An aspartate in an Asp-Ser-Gly motif, the catalytic signature of its enzyme family, lies in the site examined here on a bacterial aspartyl protease. The binder is a 65-residue miniprotein. All structures and outcomes are computed by modelling, and none is measured in an assay.

Target sequence: MGLTQLTVRIANPTDATQYRDIEFIVDSGAVYTVAPKKMLKEIGIKPRSKRTFILANGEKFERRLGTAEFEYKGTRGGASVVFGEEGDFPLLGVTTLEALGLIFDALHQELKPALMIMAAASDRAKSRTDNHEIHSS

Starting binder: QPPPEPLYAVPVEDEAIAQEWVREFRERYGDDVTPERDREFLREFRERHGLPANWNNLPVAPPAQ

Here is the predicted structure of the unmutated complex.
Amino acid sequence: MGLTQLTVRIANPTDATQYRDIEFIVDSGAVYTVAPKKMLKEIGIKPRSKRTFILANGEKFERRLGTAEFEYKGTRGGASVVFGEEGDFPLLGVTTLEALGLIFDALHQELKPALMIMAAASDRAKSRTDNHEIHSS
Amino acid sequence: QPPPEPLYAVPVEDEAIAQEWVREFRERYGDDVTPERDREFLREFRERHGLPANWNNLPVAPPAQ
């Protein structure tokens, strides 16, 4: 079972003393992190929006989203979290990995820093200062 | 006891691609969605349409049926 599980702290973004340490399944195929809605409410995280999802048979359903602060090995980052219903899995999705500056190394089953992202952003900023005007006068 | 194997859901913000996913699934399997068919079809659909590995899938418990 090539399943990776990691313990990550999830906290109220306005009060870091309200937190839980949760074992998440790391799922690079999922965009959003999912956590049990009861636990999210217990640490004071409030739903801020809704998202509609669809199954392959056309059935639609809603989930609520909020904002949480995540911490792993001293690195912190804010990201959206889906309020999971009974039966939903606690999953750590790509948005939280990005907020923590991490990428998942599937070969070694580990998370590692994503330092290359900052270099790419710097290159884009320098490129945008090049203004090519064909009507150079 | 182990949880049931999930189904995978897709957000409807990309309505056109989500409609195509449902249409193609129904064409092959009708309304008979199982975790195995759902998982395999989503992988094939993603590859066929050049979608990323993290194309907004959300695993959920199967509906009560």
């Amino acid at each position: 079972m090539g399943l990776t599980q990691l313990t990550v702290r999830i906290a109220n973004p306005t009060d870091a003393t309200q937190y839980r340490d949760i074992e998440f399944i790391v799922d690079s195929g999922a965009v959003y992190t999912v956590a049990p809605k009861k636990m999210l409410k217990e640490i004071g995280i409030k739903p801020r929006s809704k998202r509609t999802f669809i199954l392959a048979n056309g059935e639609k359903f809603e989930r609520r989203l909020g904002t949480a602060e995540f911490e792993y090995k001293g690195t912190r980052g804010g990201a959206s979290v889906v309020f999971g219903e009974e039966g939903d899995f606690p999953l750590l999705g790509v948005t939280t990995l990005e907020a923590l500056g991490l990428i998942f190394d599937a070969l070694h089953q580990e998370l590692k820093p994503a330092l290359m992202i900052m270099a790419a952003a710097s290159d884009r900023a320098k490129s945008r200062t090049d203004n090519h005007e064909i009507h150079s006068s | 006891q182990p949880p049931p194997e999930p189904l995978y859901a897709v957000p409807v913000e990309d309505e056109a691609i989500a409609q195509e996913w449902v249409r193609e699934f129904r064409e092959r399997y009708g309304d008979d969605v199982t975790p195995e068919r759902d998982r395999e079809f989503l992988r094939e659909f993603r590859e066929r349409h050049g979608l990323p590995a993290n194309w907004n899938n959300l695993p959920v418990a199967p509906p009560a049926q």

Step 1 applies N56P/V60I/A61P to the starting binder, which has no reliable pose and thus no defined contacts. The set is predicted to stabilize the complex greatly and becomes the current lead. Loop residues Pro56 and Pro61 rest on target Tyr32 and on Asp88 and Phe89, respectively, while Ile60, in the second strand, meets target Leu55 and Phe61. The prolines may stiffen this segment, but the individual contributions are unresolved.

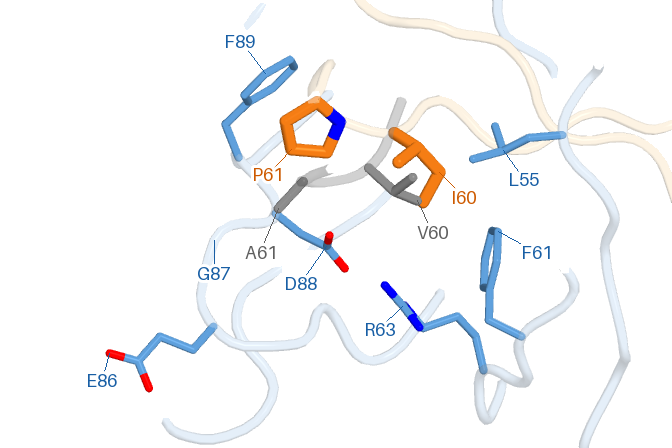
V60I and A61P near target Leu55, Phe61, Asp88 and Phe89, with old side chains gray, new ones orange and target residues blue. Dashes in these pictures mark polar contacts in a single prediction; a bond that most other predictions lack is treated as absent in the text.

Step 2, P3W/I60Q, replaces a loop proline lying against target Leu3, Ile25 and Phe89, along with the new isoleucine. Strong destabilization is predicted, and no dependable pose remains. Tryptophan may be too bulky, or glutamine too polar for target Leu55 and Phe61.

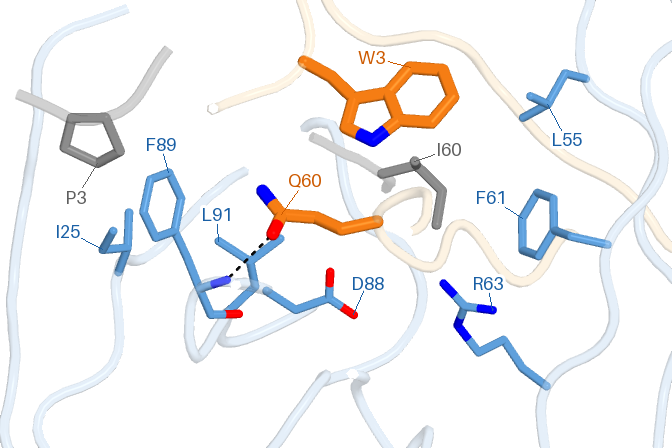
I60Q and P3W with target Ile25, Leu55, Phe61 and Phe89.

In step 3, W21F/F25I/A53P changes two first-helix aromatics that contact target Ala56 and a loop alanine with no regular partner. The complex is predicted to be much less stable. Both helix positions still reach Ala56, but binder Val33 leaves target Asn57 and binder Asn57 stops packing on target Val31. Shrinking both aromatics may loosen the helix's support of the interface.

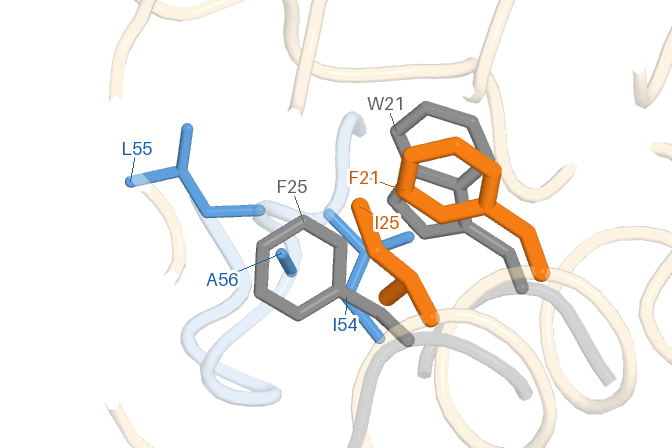
W21F and F25I beside target Ile54, Leu55 and Ala56.

Step 4 pairs the same loop mutation with one in the second helix, D38N/A53P, where Asp38 only grazes target Ala56. This is predicted to stabilize the complex, and both mutations enter the current lead. Asn38 has no lasting contact and Pro53 just brushes target Val31, so the benefit may be indirect. Binder Ala9 trades target Phe61 for Ile54, and Trp21 gains a hydrogen bond to the Ile54 backbone. Pro53 now seems an unlikely cause of the loss in step 3.

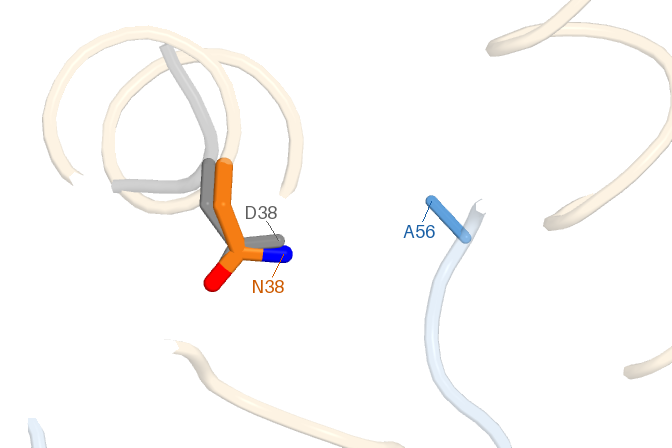
D38N near target Ala56.

Step 5 tests P6G/A18V, at a loop proline skimming target Asp27 and a helix alanine skimming target Ile54. The prediction is a large destabilization, with no settled pose. Such faint contacts explain little, although glycine could loosen the approach to the first strand and valine is a poorer helix former.

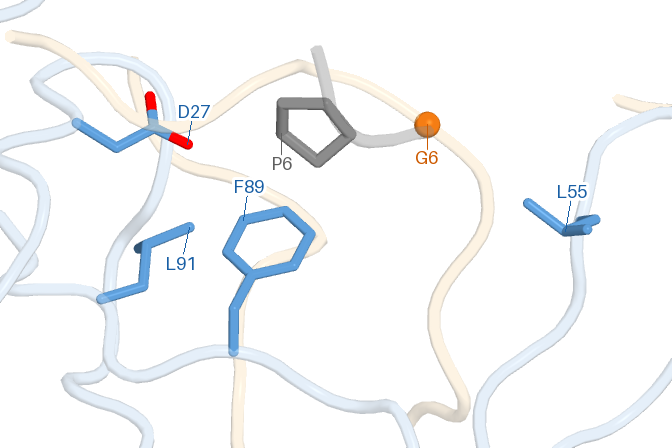
P6G laid onto the earlier pose, with target Asp27, Leu55, Phe89 and Leu91.

Step 6, P56N/I60V, restores the starting residues at positions that touch target Tyr32 and Phe61. The reversal is predicted to destabilize the complex. Asn56 still meets Tyr32, and Val60 reaches both Leu55 and Phe61, so proline's rigidity or isoleucine's extra bulk may matter more than which partners are touched.

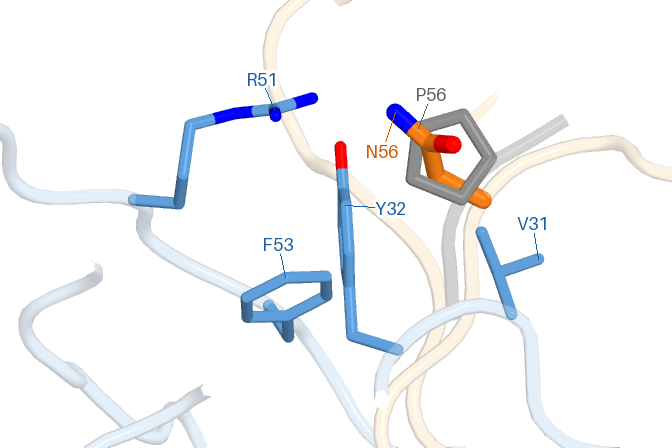
P56N among target Val31, Tyr32, Arg51 and Phe53.

E13D/N54V, in step 7, alters two loop residues: Glu13, which forms a salt bridge with target Arg51, and Asn54, at the fringe of target Val31. Predicted stability falls. Asp13 keeps the bridge and Val54 lightly touches target Val31, Val94 and Glu98, leaving no clear explanation in the contacts.

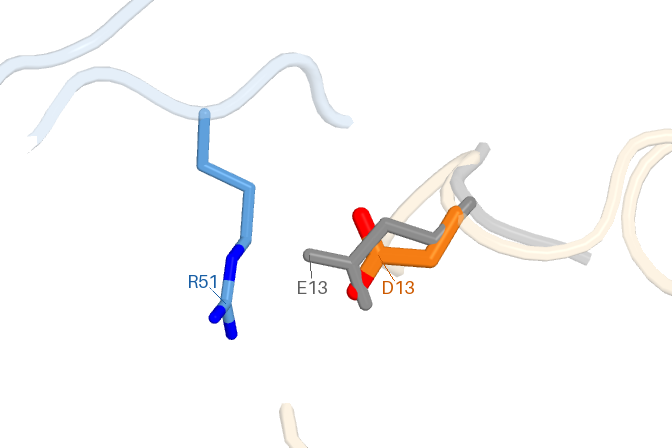
E13D opposite target Arg51.

Step 8 introduces P3Y/V12Q. Pro3 lies on target Leu3 and Ile25, while Val12, just past the first strand, shares a backbone hydrogen bond with target Thr52 and packs against Thr52, Phe53 and Ile54. The pair is predicted to destabilize the complex severely, leaving its pose uncertain. Glutamine plausibly fits this strand edge less well than a nonpolar, β-branched valine.

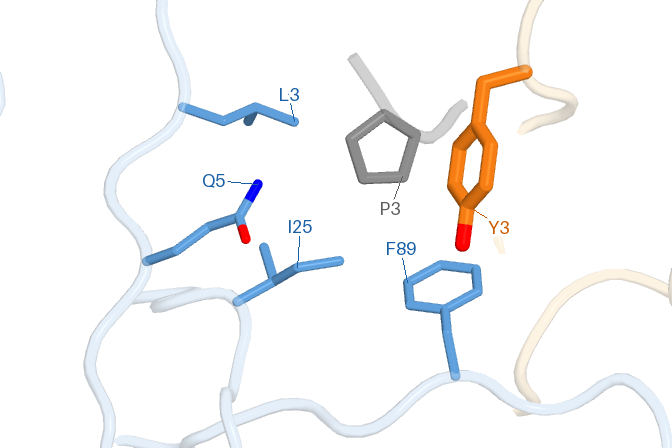
P3Y laid onto the earlier pose, with target Leu3, Gln5, Ile25 and Phe89.

In step 9, A9I/E13K enlarges a first-strand alanine facing target Phe53, Ile54 and Leu55 and reverses the charge paired with target Arg51. A less stable complex is predicted. Ile9 adds target Phe61 to its partners, but Lys13 loses the salt bridge. Placing a positive charge near arginine is the likelier cost.

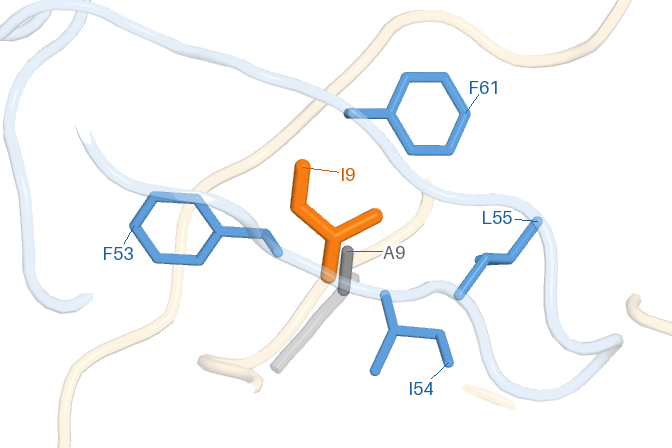
A9I against target Phe53, Ile54, Leu55 and Phe61.

Step 10 makes R26Q/L58D. Arg26, in the first helix, hydrogen-bonds to the backbone of target Asn57, and Leu58, in the second strand, sits against target Phe53 and Arg63. The mutations are predicted to destabilize the complex sharply, and the binder has no reliable placement. Burying a carboxylate by Phe53 is probably costly despite the nearby arginine, and glutamine may be too short for the hydrogen bond.

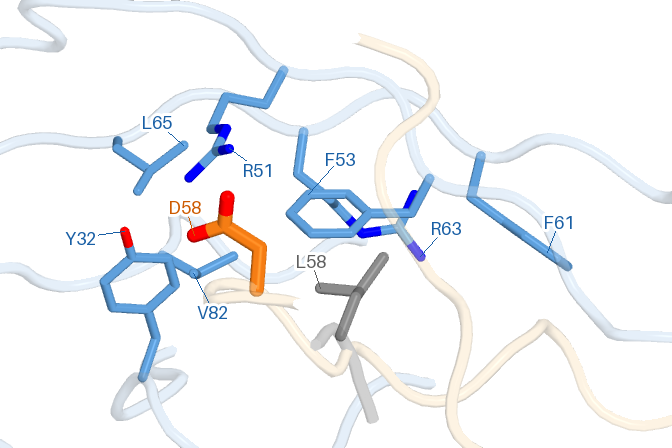
L58D laid onto the earlier pose, with target Phe53, Phe61 and Arg63.

Step 11, P2E/L58M/I60T, changes a proline marginally touching target Leu3, the same leucine, and the isoleucine on target Phe61. Together they are predicted to reduce stability. Met58 spreads onto target Val34, Phe61 and Val82, and Thr60 meets Leu55 and Phe61, yet binder Leu7 leaves Leu55 and Arg26 loses its hydrogen bond. Wider contact evidently need not mean a better fit, and threonine's hydroxyl may suit this nonpolar patch poorly.

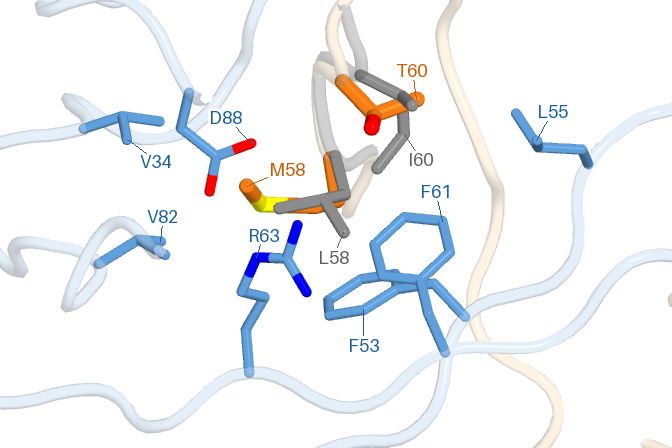
L58M and I60T with target Val34, Phe53, Leu55, Phe61 and Val82.

Step 12 applies V10Q/W21Y/N57V. Val10 pairs backbone to backbone with target Ile54, Trp21 hydrogen-bonds to that backbone while contacting Leu55 and Ala56, and the binder's loop Asn57 bonds to the backbones of target Gly29 and Val31. Modelling predicts a major destabilization and yields no trustworthy pose. Valine lacks asparagine's hydrogen-bonding amide and glutamine favors strands less than valine, but no single cause is isolated.

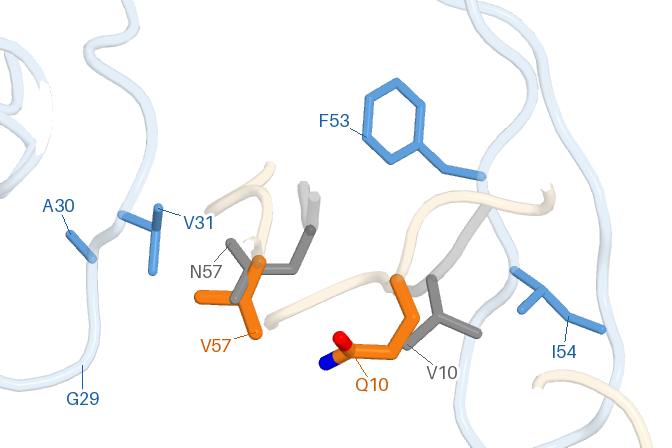
N57V and V10Q near target Gly29, Val31, Phe53 and Ile54.

Y8T/N54I is step 13. Tyr8, in the first strand, hydrogen-bonds to target Asp27, the motif aspartate, and covers Gly29 and Ala30, whereas Asn54 hardly reaches target Val31. The complex is predicted to lose much of its stability, and the pose is undefined. Threonine keeps a hydroxyl but probably cannot span the same distance.

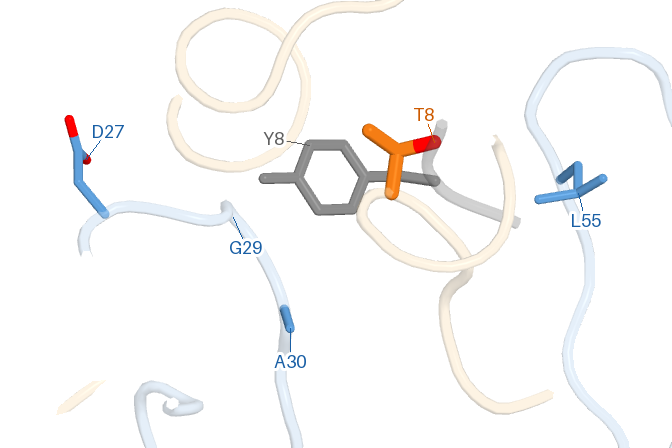
Y8T with target Asp27, Gly29, Ala30 and Leu55.

Step 14, E5K/Y8F, reverses the charge of a loop glutamate resting on target Met1 and removes that tyrosine's hydroxyl. Again the predicted destabilization is large. The pose shifts: Lys5 has no consistent partner, Phe8 lies on target Val31, and binder Pro11 and Val12 leave target Phe53. With step 13, this suggests that the bond to Asp27 helps position the strand, although neither step changes Tyr8 alone.

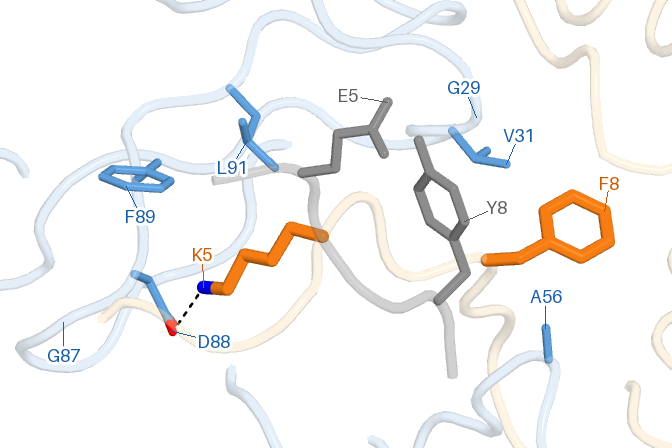
Y8F and E5K near target Gly29, Val31, Asp88 and Phe89.

Step 15 combines P3Y/W21F, replacing the proline on target Leu3 and Ile25 and the tryptophan that bonds to target Ile54 and contacts Leu55 and Ala56. The combination is predicted to stabilize the complex and becomes the current lead. Tyr3 extends across target Leu3, Ile25, Phe89 and Leu91, while Phe21 retains only Ala56. Fuller coverage of that hydrophobic patch plausibly outweighs the lost hydrogen bond. The result also points toward V12Q in step 8, and F25I or the double helix change in step 3, as the liabilities.

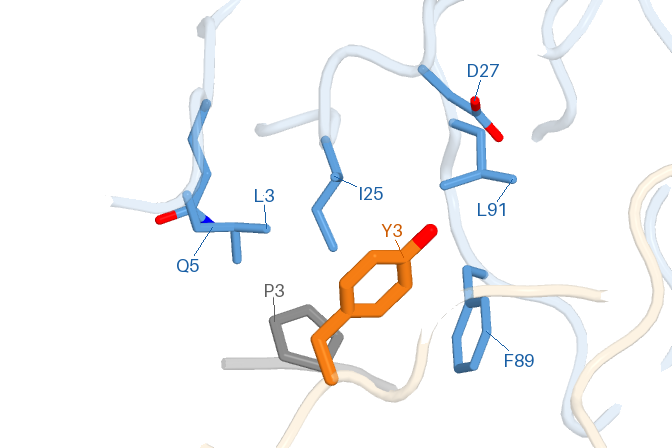
P3Y against target Leu3, Ile25, Phe89 and Leu91.

In step 16, P59E/P62V replaces a second-strand proline seated on target Val34 and Leu91 and a loop proline without a stable contact. Predicted stability drops steeply. In a shifted pose, Glu59 only skirts target Gly29 and Val31, Val62 meets target Phe61, and binder Tyr8 stops packing on Asp27. The nonpolar seat probably disfavors a charge.

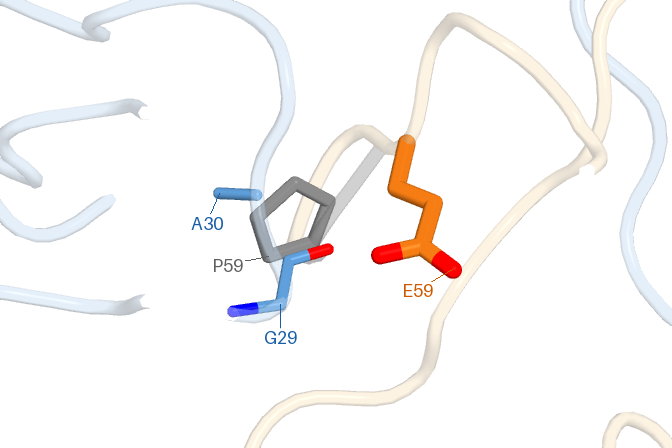
P59E near target Gly29 and Ala30, with the old binder laid onto the new pose.

Step 17 tests L7Y/F21L, at a first-strand leucine on target Leu55 and the helix phenylalanine on target Ala56. These are predicted to destabilize the complex substantially. Both contacts persist, though binder Val33 separates from Ala56. This hardly explains so large a loss, but an aromatic ring at position 21 may help organize the binder's core.

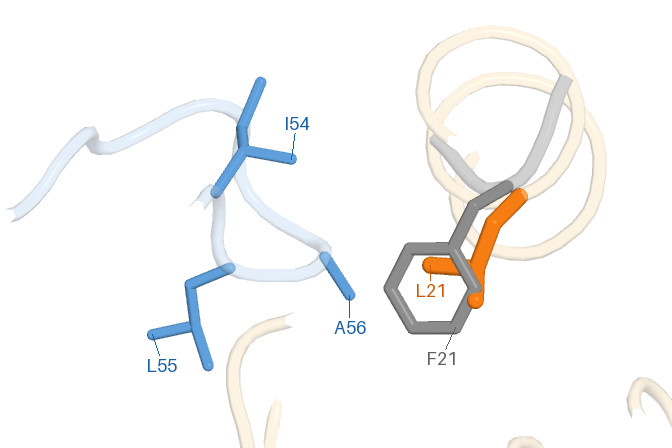
F21L beside target Ile54, Leu55 and Ala56.

Step 18, A9I/V33A, changes the alanine facing target Phe53, Ile54 and Leu55 and a loop valine against target Ala56 and Asn57. Heavy destabilization is predicted, with no well-defined pose. Because Ile9 retains a pose in step 9, lost packing at position 33 is a reasonable suspect, although the backgrounds differ.

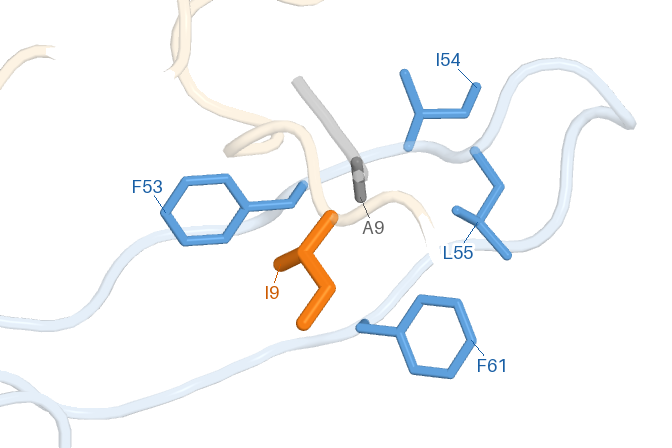
A9I laid onto the earlier pose, with target Phe53, Ile54, Leu55 and Phe61.

The best design is the lead from step 15, carrying P3Y/W21F/D38N/A53P/N56P/V60I/A61P. It has a confidently modelled interface and is predicted to form a far more stable complex than the starting binder.

Final binder: QPYPEPLYAVPVEDEAIAQEFVREFRERYGDDVTPERNREFLREFRERHGLPPNWPNLPIPPPAQ

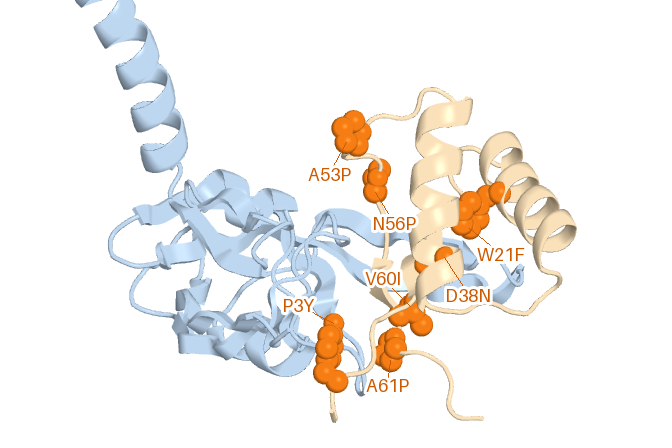
The final complex, with the target pale blue, the binder pale orange and side chains that differ from the start as orange spheres.

The predictions favor a binder strand paired with target Thr52 and Ile54, with alanine at binder position 9 and valines at 10 and 12. Its polar anchors are Tyr8 to target Asp27, Glu13 to target Arg51, Arg26 to the target Asn57 backbone, and binder Asn57 to the backbones of target Gly29 and Val31. Hydrophobic packing supplies the rest: Tyr3 on the target patch around Ile25 and Phe89, Phe21, Phe25 and Val33 around target Ala56, and Leu58, Pro59 and Ile60 over target Phe53, Val34, Leu55 and Phe61, flanked by Pro56 and Pro61. Although mutations are only tested in combination, the predictions argue against polar or charged residues at binder positions 10, 12 and 58 to 60, a positive charge at 13, loss of the Tyr8 hydroxyl or ring, and small aliphatic replacements around target Ala56.